User: The site is a patch of an archaeal methylated-DNA--protein-cysteine methyltransferase where greasy and aromatic side chains lie among charged ones. How does a nanobody cover the first kind without stranding the second?

The target: MASLRERLGSSMEVGIRAITTPLGRMIVAASEEGVCRLEWSGEPENESMVGRHHVKTAKEWVKAFFQKRKAPVPVLDIGSLTAFQRKVLGTLPEVAPFGEVISYGNLALAAGYENSSRAVGSVMAGNPWALLIPCHRVVRRDGALGNYSGCNGSETKAWLLKHEGRKLELDLRLAR

The starting nanobody: EVQLVESGGGLVQAGGSLRLSCVASGITIEDDWLAWYRQPPGNERDWVATIFRDWTLDADSVKGRFTVSRDNAKNTLYLQMNSLEPEDTATYYCWDFEHDIWGQGTLVTVSS

The two are predicted to dock like this:
């Protein structure tokens, strides 16, 4: 099954720019419609001027995230998302704002689905917009971090949560 | 004038060790996010390691081999590099996120 990122990237003309962050290199890819991808990646920049104002907005938002400031949220290009993906990804920022967490099961319920924790996990793994759609805030019911597709996996997830002021002392100690 | 100055690079054989230093002047780095990045020849800059207060995070490629630290009294960031491999050959840069300032870089060459 093709990943969400692969389907979006293969069909679109986009401008790709790197973002240097304290937790490593990200890229932002934007069409004229909005940000298609924001992800931890070594992918090279391209020379395309497509979506440059969306790229600029995303770069400033990421800087603000690490500075614990608010900034305007870039427009997202959601063109190839399924209805299920849109509902789950759209619900997450509303129910798990900065500094808060939610379980996979409770995110499913908030999005209007029962018994869908595994399917929600798949949507989180394919999330095109790291940080912006905060899949790092989705944890297992017992408080364990679960997987994360960032550069150091669950260790990066733990550091993002600590940055946001979330106290996960047991899991954070294990990651040190 | 605000600047970061790296030092300690050089030529080393595989399996060897080096300690890089990054001295800050014109700013105090104690409460800043500080990172090491490296740029291998012909490639883009890659993240290596980050320190914020007592907290550190290392890239998977260097985990267990490199240690980032700092000395606030000397306003200096360090990178201890052990078990060096030829793939670690790069120009190493320190970066202060809050001030968005890079050093000029220090070259590390690891021979096989």
């Amino acid at each position: 099954m093709a990943s969400l990122r692969e389907r979006l990237g293969s069909s679109m003309e986009v401008g790709i720019r790197a973002i240097t962050t304290p937790l490593g290199r990200m890229i932002v890819a934007a069409s004229e419609e909005g940000v298609c991808r924001l992800e931890w990646s070594g992918e090279p920049e391209n020379e395309s001027m497509v979506g440059r104002h969306h790229v600029k907005t995303a770069k400033e938002w990421v800087k603000a995230f690490f500075q614990k400031r608010k900034a305007p949220v870039p427009v997202l290009d959601i063109g190839s998302l399924t209805a299920f993906q849109r509902k789950v990804l759209g619900t997450l920022p509303e129910v798990a704002p900065f500094g808060e967490v939610i379980s996979y099961g409770n995110l499913a319920l908030a999005a209007g689905y029962e018994n869908s924790s595994r399917a929600v996990g798949s949507v989180m793994a394919g999330n095109p917009w790291a940080l912006l759609i905060p899949c790092h805030r989705v944890v297992r019911r017992d408080g364990a971090l679960g997987n994360y597709s960032g550069c150091n996996g669950s260790e990066t997830k733990a550091w993002l949560l600590k940055h946001e002021g979330r106290k996960l002392e047991l899991d954070l100690r294990l990651a040190r | 004038e605000v600047q970061l100055v790296e030092s300690g690079g050089g030529l080393v054989q595989a399996g060897g060790s080096l300690r890089l230093s990054c001295v800050a002047s014109g700013i105090t780095i104690e409460d800043d996010w500080l990172a090491w990045y490296r740029q291998p020849p012909g490639n883009e800059r890659d993240w290596v390691a980050t320190i914020f207060r007592d907290w550190t995070l290392d890239a998977d490629s260097v985990k267990g081999r490199f240690t980032v630290s700092r000395d606030n009294a000397k306003n200096t960031l360090y990178l201890q590099m052990n078990s060096l491999e030829p793939e670690d050959t790069a120009t190493y840069y320190c970066w202060d996120f809050e001030h968005d300032i890079w050093g000029q870089g220090t070259l590390v060459t690891v021979s096989s």

Model: It has to match each part of that surface, and every structure and binding effect here is computed rather than measured. Numbering runs sequentially along each chain, with no antibody scheme.

At the start, the target's T20 to G24 stretch is surrounded by the binder's W33 in CDR1, T50 in CDR2, W95 and F97 in CDR3, and framework residues Y37, W47 and W102. The binder's W55 and L57, both in CDR2, lie against the target helix carrying E155, W159 and K162.

User: Suppose I introduce T to I at position 56 and L to Q at position 57. What happens to binding?

Model: Predicted binding drops sharply. In CDR2, T56 only grazes the target's W159, while L57 rests against E155 and W159. The variant has no reliable pose. Polar glutamine may cover an aromatic ring poorly, but either change could be responsible.

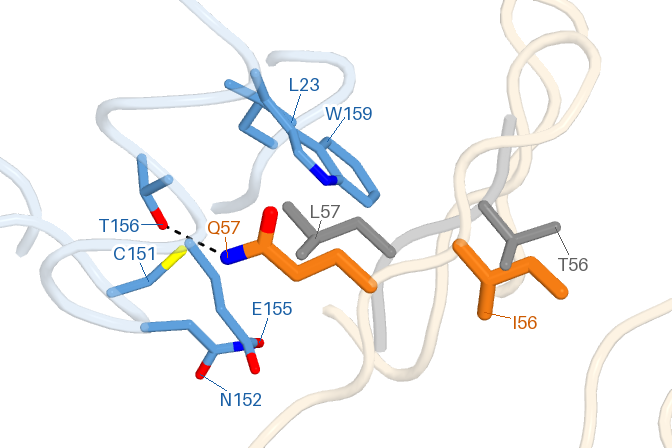
L to Q at position 57 and T to I at position 56 near target E155 and W159, with old side chains gray, new ones orange and target residues blue. Throughout, dashed lines are the polar contacts of just the one model drawn; the text follows the consensus of the predictions, so the two can differ.

User: Could W to F at position 33, with L to H at position 57, give a tighter hold?

Model: No, a much looser hold is predicted. The binder's W33 touches target P22, L23 and H163. Phenylalanine shrinks that ring, and histidine makes position 57 more polar, but with no trustworthy pose their effects cannot be separated.

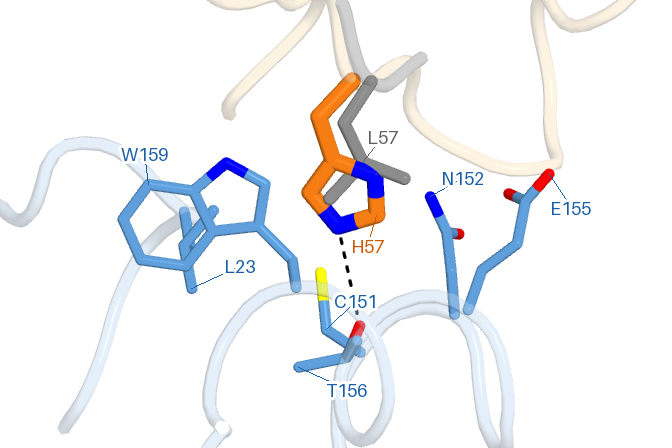
L to H at position 57, with target L23, E155 and W159.

User: Would L to G at position 57 and A to T at position 59 hurt the grip?

Model: Yes, they are expected to weaken it. Glycine gives up leucine's contacts with target E155 and W159, while CDR2 position 59 just brushes N152 either way. The binder's W33 and W55 also lose target H163 and K162, respectively, and its D58 ends up near the like-charged E155. Removing leucine's side chain plausibly unsettles the loop.

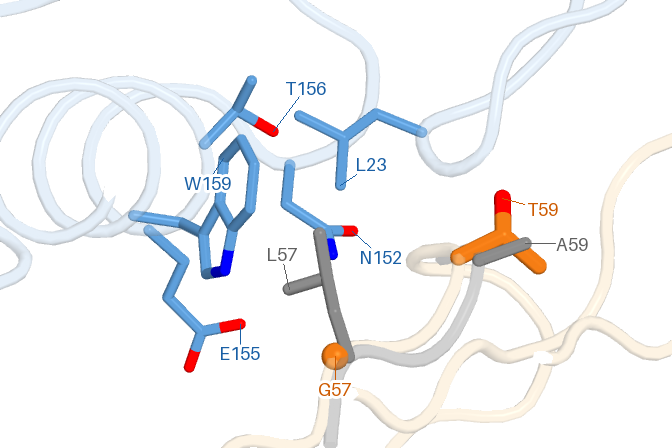
L to G at position 57 and A to T at position 59, with target N152, E155 and W159.

User: What happens with L to I at position 57 and F to E at position 97?

Model: Predicted binding falls steeply, and no dependable pose emerges. The binder's F97 nestles among target P22, K63, F66 and Q67. Putting a charge on that largely nonpolar surface seems the harsher change, though isoleucine's branching could also matter.

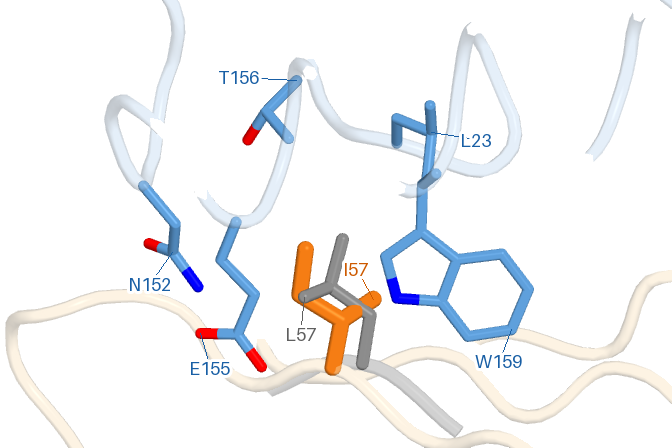
L to I at position 57, with target L23, E155 and W159.

User: Could D to N at position 54 and F to V at position 97 tighten the hold?

Model: No, the modelled hold is far looser, with the binder's placement uncertain. D54 in CDR2 has no lasting target contact to lose, so suspicion falls on valine, which may be too short to span target P22 and F66.

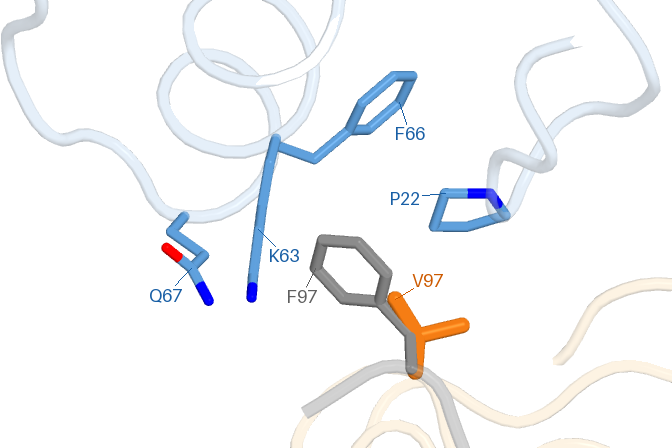
F to V at position 97, laid onto the earlier design's pose, with target P22, K63, F66 and Q67.

User: Would W to I at position 33 and L to K at position 57 hurt the grip?

Model: Yes, severely, according to the prediction. Both positions start with hydrophobic contacts, on target P22 and W159 respectively, and no credible pose shows what replaces them. Lysine might seem a partner for target E155, but its charge could be costly to bury beside W159.

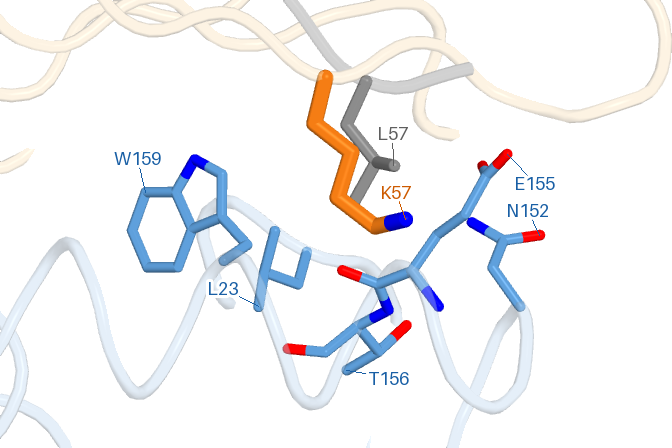
L to K at position 57, with target L23, E155 and W159.

User: Say I introduce L to K at position 57 and F to Y at position 97. What then?

Model: Computed binding again decreases greatly, without a settled pose. Tyrosine keeps the ring that meets target P22 and F66 and adds a hydroxyl. Lysine is common to this step and the previous one, which casts suspicion on it without isolating it.

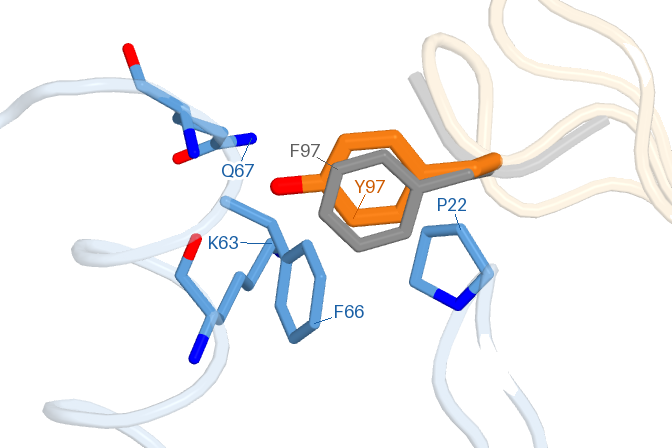
F to Y at position 97, laid onto the earlier design's pose, with target P22, K63, F66 and Q67.

User: Could T to V at position 50 and A to N at position 59 give a tighter hold?

Model: No, a far weaker one is predicted, and the pose is unresolved. The binder's T50 hydrogen-bonds to the backbone of target P22, whereas A59 hardly reaches N152. Valine has threonine's shape without its hydroxyl, so losing that bond is a reasonable explanation.

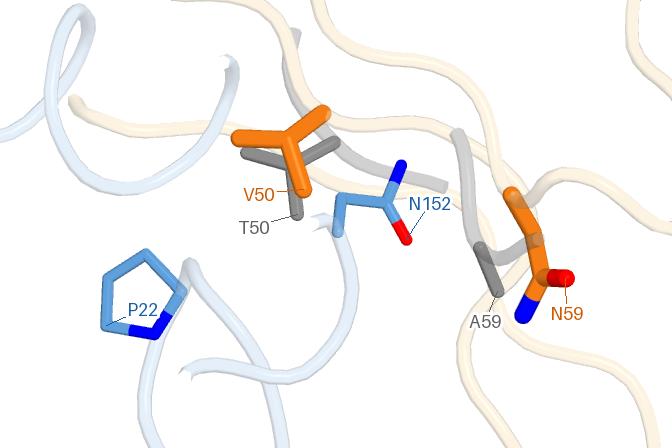
T to V at position 50 and A to N at position 59, with target P22 and N152.

User: Would D to Y at position 54 and F to Y at position 97 hurt?

Model: Yes, predicted binding is much weaker. One tyrosine adds bulk where D54 has no stable contact, and the other alters the ring against target F66. With no convincing pose, the cause stays open.

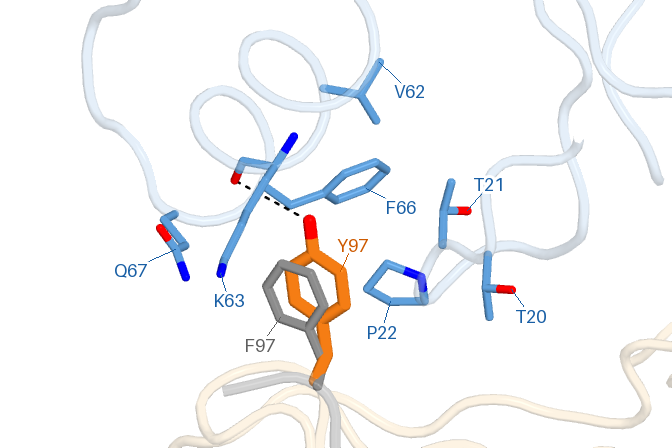
F to Y at position 97, with target P22, K63, F66 and Q67.

User: What happens with W to I at position 33 and L to V at position 57?

Model: Predicted binding increases, and this becomes the best design so far. I33 keeps target P22 and trades L23 and H163 for F66 and W159. V57 keeps E155 and W159 and adds N152. The binder's T50 now reaches L23 and W159, and its F52 reaches H163, although W55 stops packing against W159. Smaller hydrophobic side chains may let their neighbours settle closer. Since I33 is present here too, lysine looks likelier to explain that earlier loss.

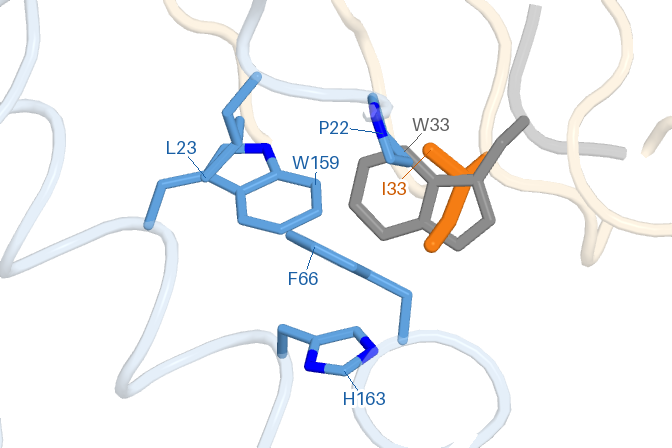
W to I at position 33, with target P22, L23, F66, W159 and H163.

User: Building on that, could T to S at position 56 and F to Y at position 97 tighten the hold?

Model: No, the computed hold is looser. Position 56 still only skims target W159. Y97 keeps phenylalanine's contacts and adds a hydrogen bond to the backbone of target K63, while the binder's D60 loses a backbone bond to N152. The contacts do not clearly explain the decline.

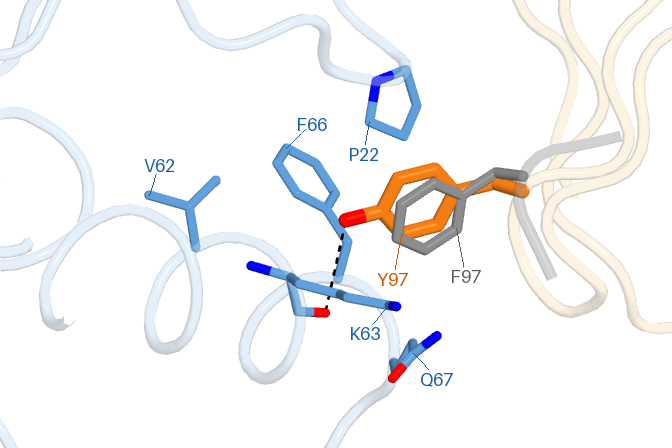
F to Y at position 97, with target P22, K63, F66 and Q67.

User: Would I to L at position 33 and D to L at position 58 hurt the grip?

Model: Yes, they are predicted to weaken it. L33 retains target P22 and W159 but misses F66, so side-chain shape may matter here. Position 58 in CDR2 keeps its hydrogen bond to target N152, which uses the binder's backbone.

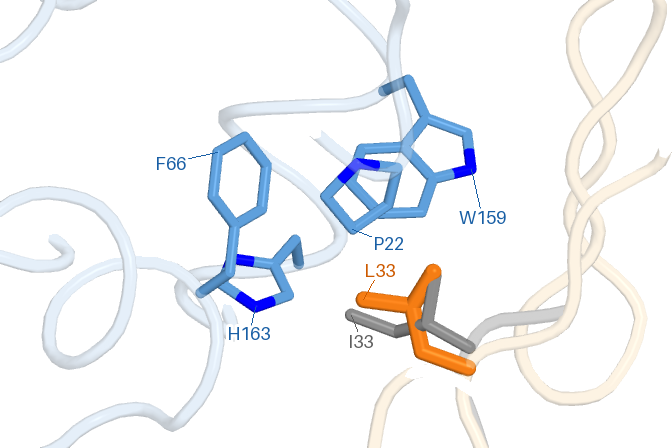
I to L at position 33, with target P22, F66, W159 and H163.

User: Suppose I introduce F to N at position 52 and D to L at position 58. What happens?

Model: Predicted binding stays about level, so neither is kept. In CDR2, F52 lies against target W159 and H163, whereas N52 scarcely meets W159. The binder's I33 and T50 shed contacts too, while L58 preserves the backbone bond. A ring at position 52 appears dispensable.

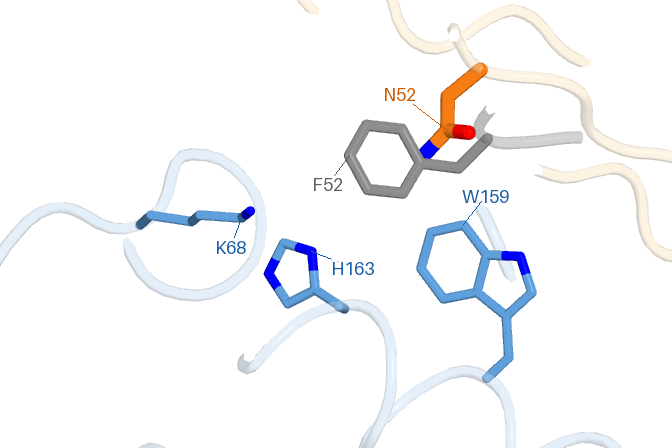
F to N at position 52, with target K68, W159 and H163.

User: Could F to T at position 52 and W to N at position 55 give a tighter hold?

Model: Yes, a tighter hold is predicted, and both join the best design so far. T52 keeps target W159 but releases H163. N55 keeps K162, giving up H163 and a backbone bond to W159. The binder's E98 gains a hydrogen bond to Q67, and its W47 reaches P22. Small polar residues may suit this edge better than big rings, though the many lost contacts leave the gain partly unexplained.

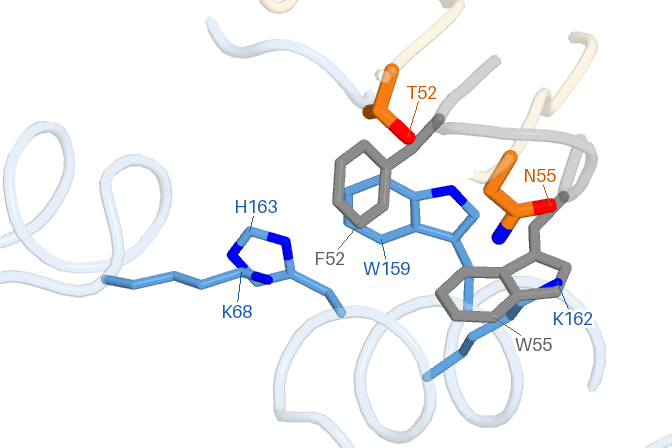
W to N at position 55 and F to T at position 52, with target K68, W159, K162 and H163.

User: Would T to M at position 50 and E to T at position 98 hurt that design's grip?

Model: Yes, weaker binding is expected. M50 touches more of the target, adding L23 and W159, but loses the hydrogen bond to P22's backbone. T98 in CDR3 loses the bond to Q67. Both replacements tried at position 50 lack a hydroxyl, suggesting that extra packing is no substitute, though neither comes alone.

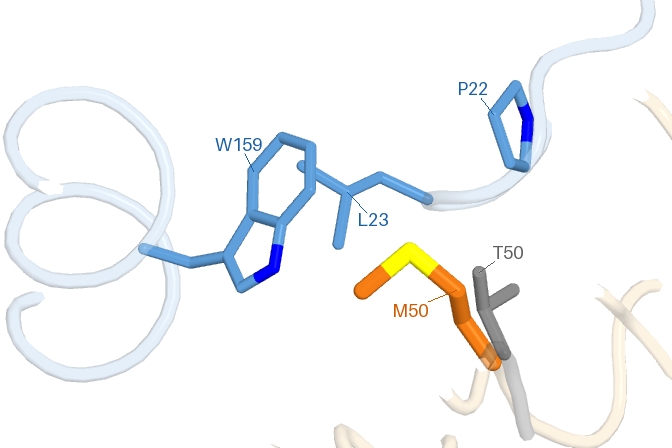
T to M at position 50, with target P22, L23 and W159.

User: What happens with N to T at position 55 and F to Y at position 97?

Model: Modelled binding holds roughly steady, so the best design so far stands. T55 stays on target K162 and adds a hydrogen bond to W159. Y97 loses Q67, and the binder's W95 loses P22. The gain and losses may cancel.

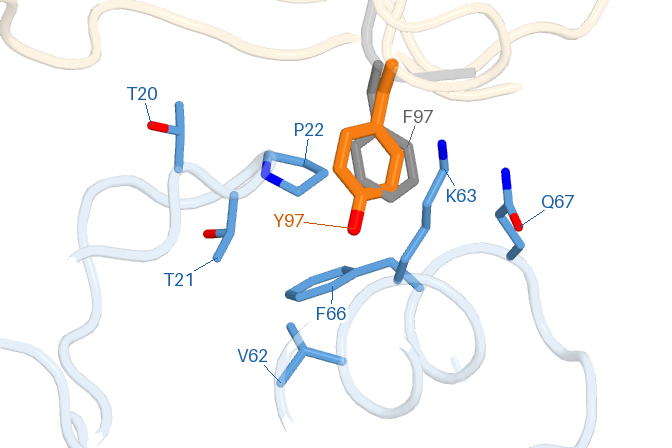
F to Y at position 97, with target P22, K63, F66 and Q67.

User: Could N to D at position 55 and V to D at position 57 tighten the hold?

Model: No, the predicted hold loosens. D55 forms a salt bridge with target K162, but D57 sets a carboxylate against L23 and W159, where valine offered W159 a hydrocarbon. The binder's T52 also loses W159. Burying that charge probably costs more than the bridge returns.

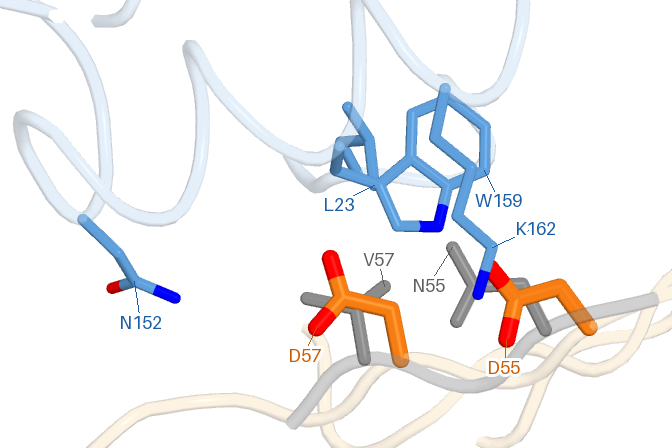
V to D at position 57 and N to D at position 55, with target L23, N152, W159 and K162.

User: Would T to E at position 52 and V to L at position 57 hurt the grip?

Model: No, they are predicted to improve it, and both are kept. E52 leaves target W159 for a salt bridge with K68 and a hydrogen bond to H163. L57 contacts L23, N152, E155, T156 and W159, where valine by now reaches only W159. The binder's N55 gains backbone-mediated bonds with W159, although its E98 loses Q67. The charge has a partner and leucine appears to fill the hollow, so either could contribute.

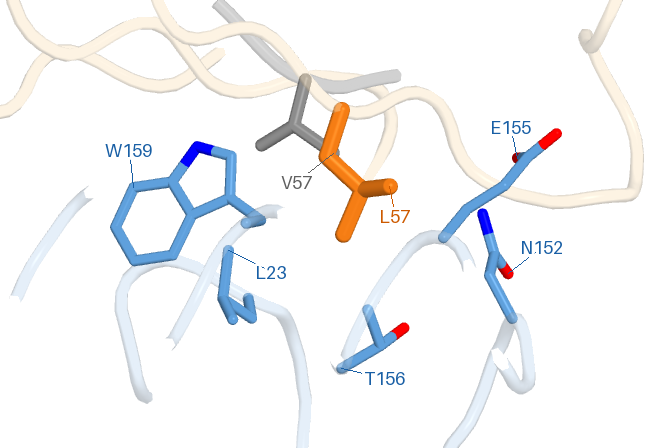
V to L at position 57, with target L23, N152, E155, T156 and W159.

User: Which design is best overall?

Model: That last one, with a confidently modelled interface and predicted binding far above the start. It carries W to I at position 33, F to E at position 52 and W to N at position 55, with leucine restored at position 57.

Its sequence: EVQLVESGGGLVQAGGSLRLSCVASGITIEDDILAWYRQPPGNERDWVATIERDNTLDADSVKGRFTVSRDNAKNTLYLQMNSLEPEDTATYYCWDFEHDIWGQGTLVTVSS

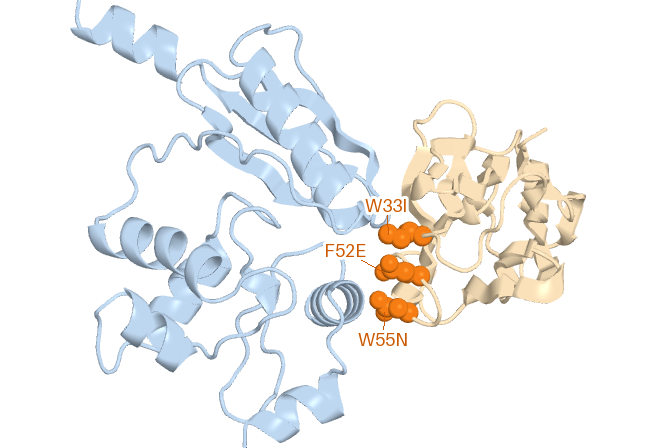
The whole final complex, with the target pale blue, the binder pale orange and side chains that differ from the start as orange spheres.

User: So what does this target want from a binder?

Model: The predictions favor a hydrophobic core around target P22 and F66, built from the binder's I33, W95 and F97. The binder's Y37, W47 and T50 hydrogen-bond to the backbone at T21 and P22, and its W102 covers T20. Position 57 does best with an aliphatic side chain against W159, leucine in the final setting.

At the rim they favor polar partners: binder E52 for target K68 and H163, a small polar residue at position 55 beside K162, and binder K63 for target E155.

They argue against charged or polar residues or glycine at position 57, losing the hydroxyl at position 50, and replacing F97, where even tyrosine never features in an improvement. Because every step pairs two changes, these preferences remain inferences.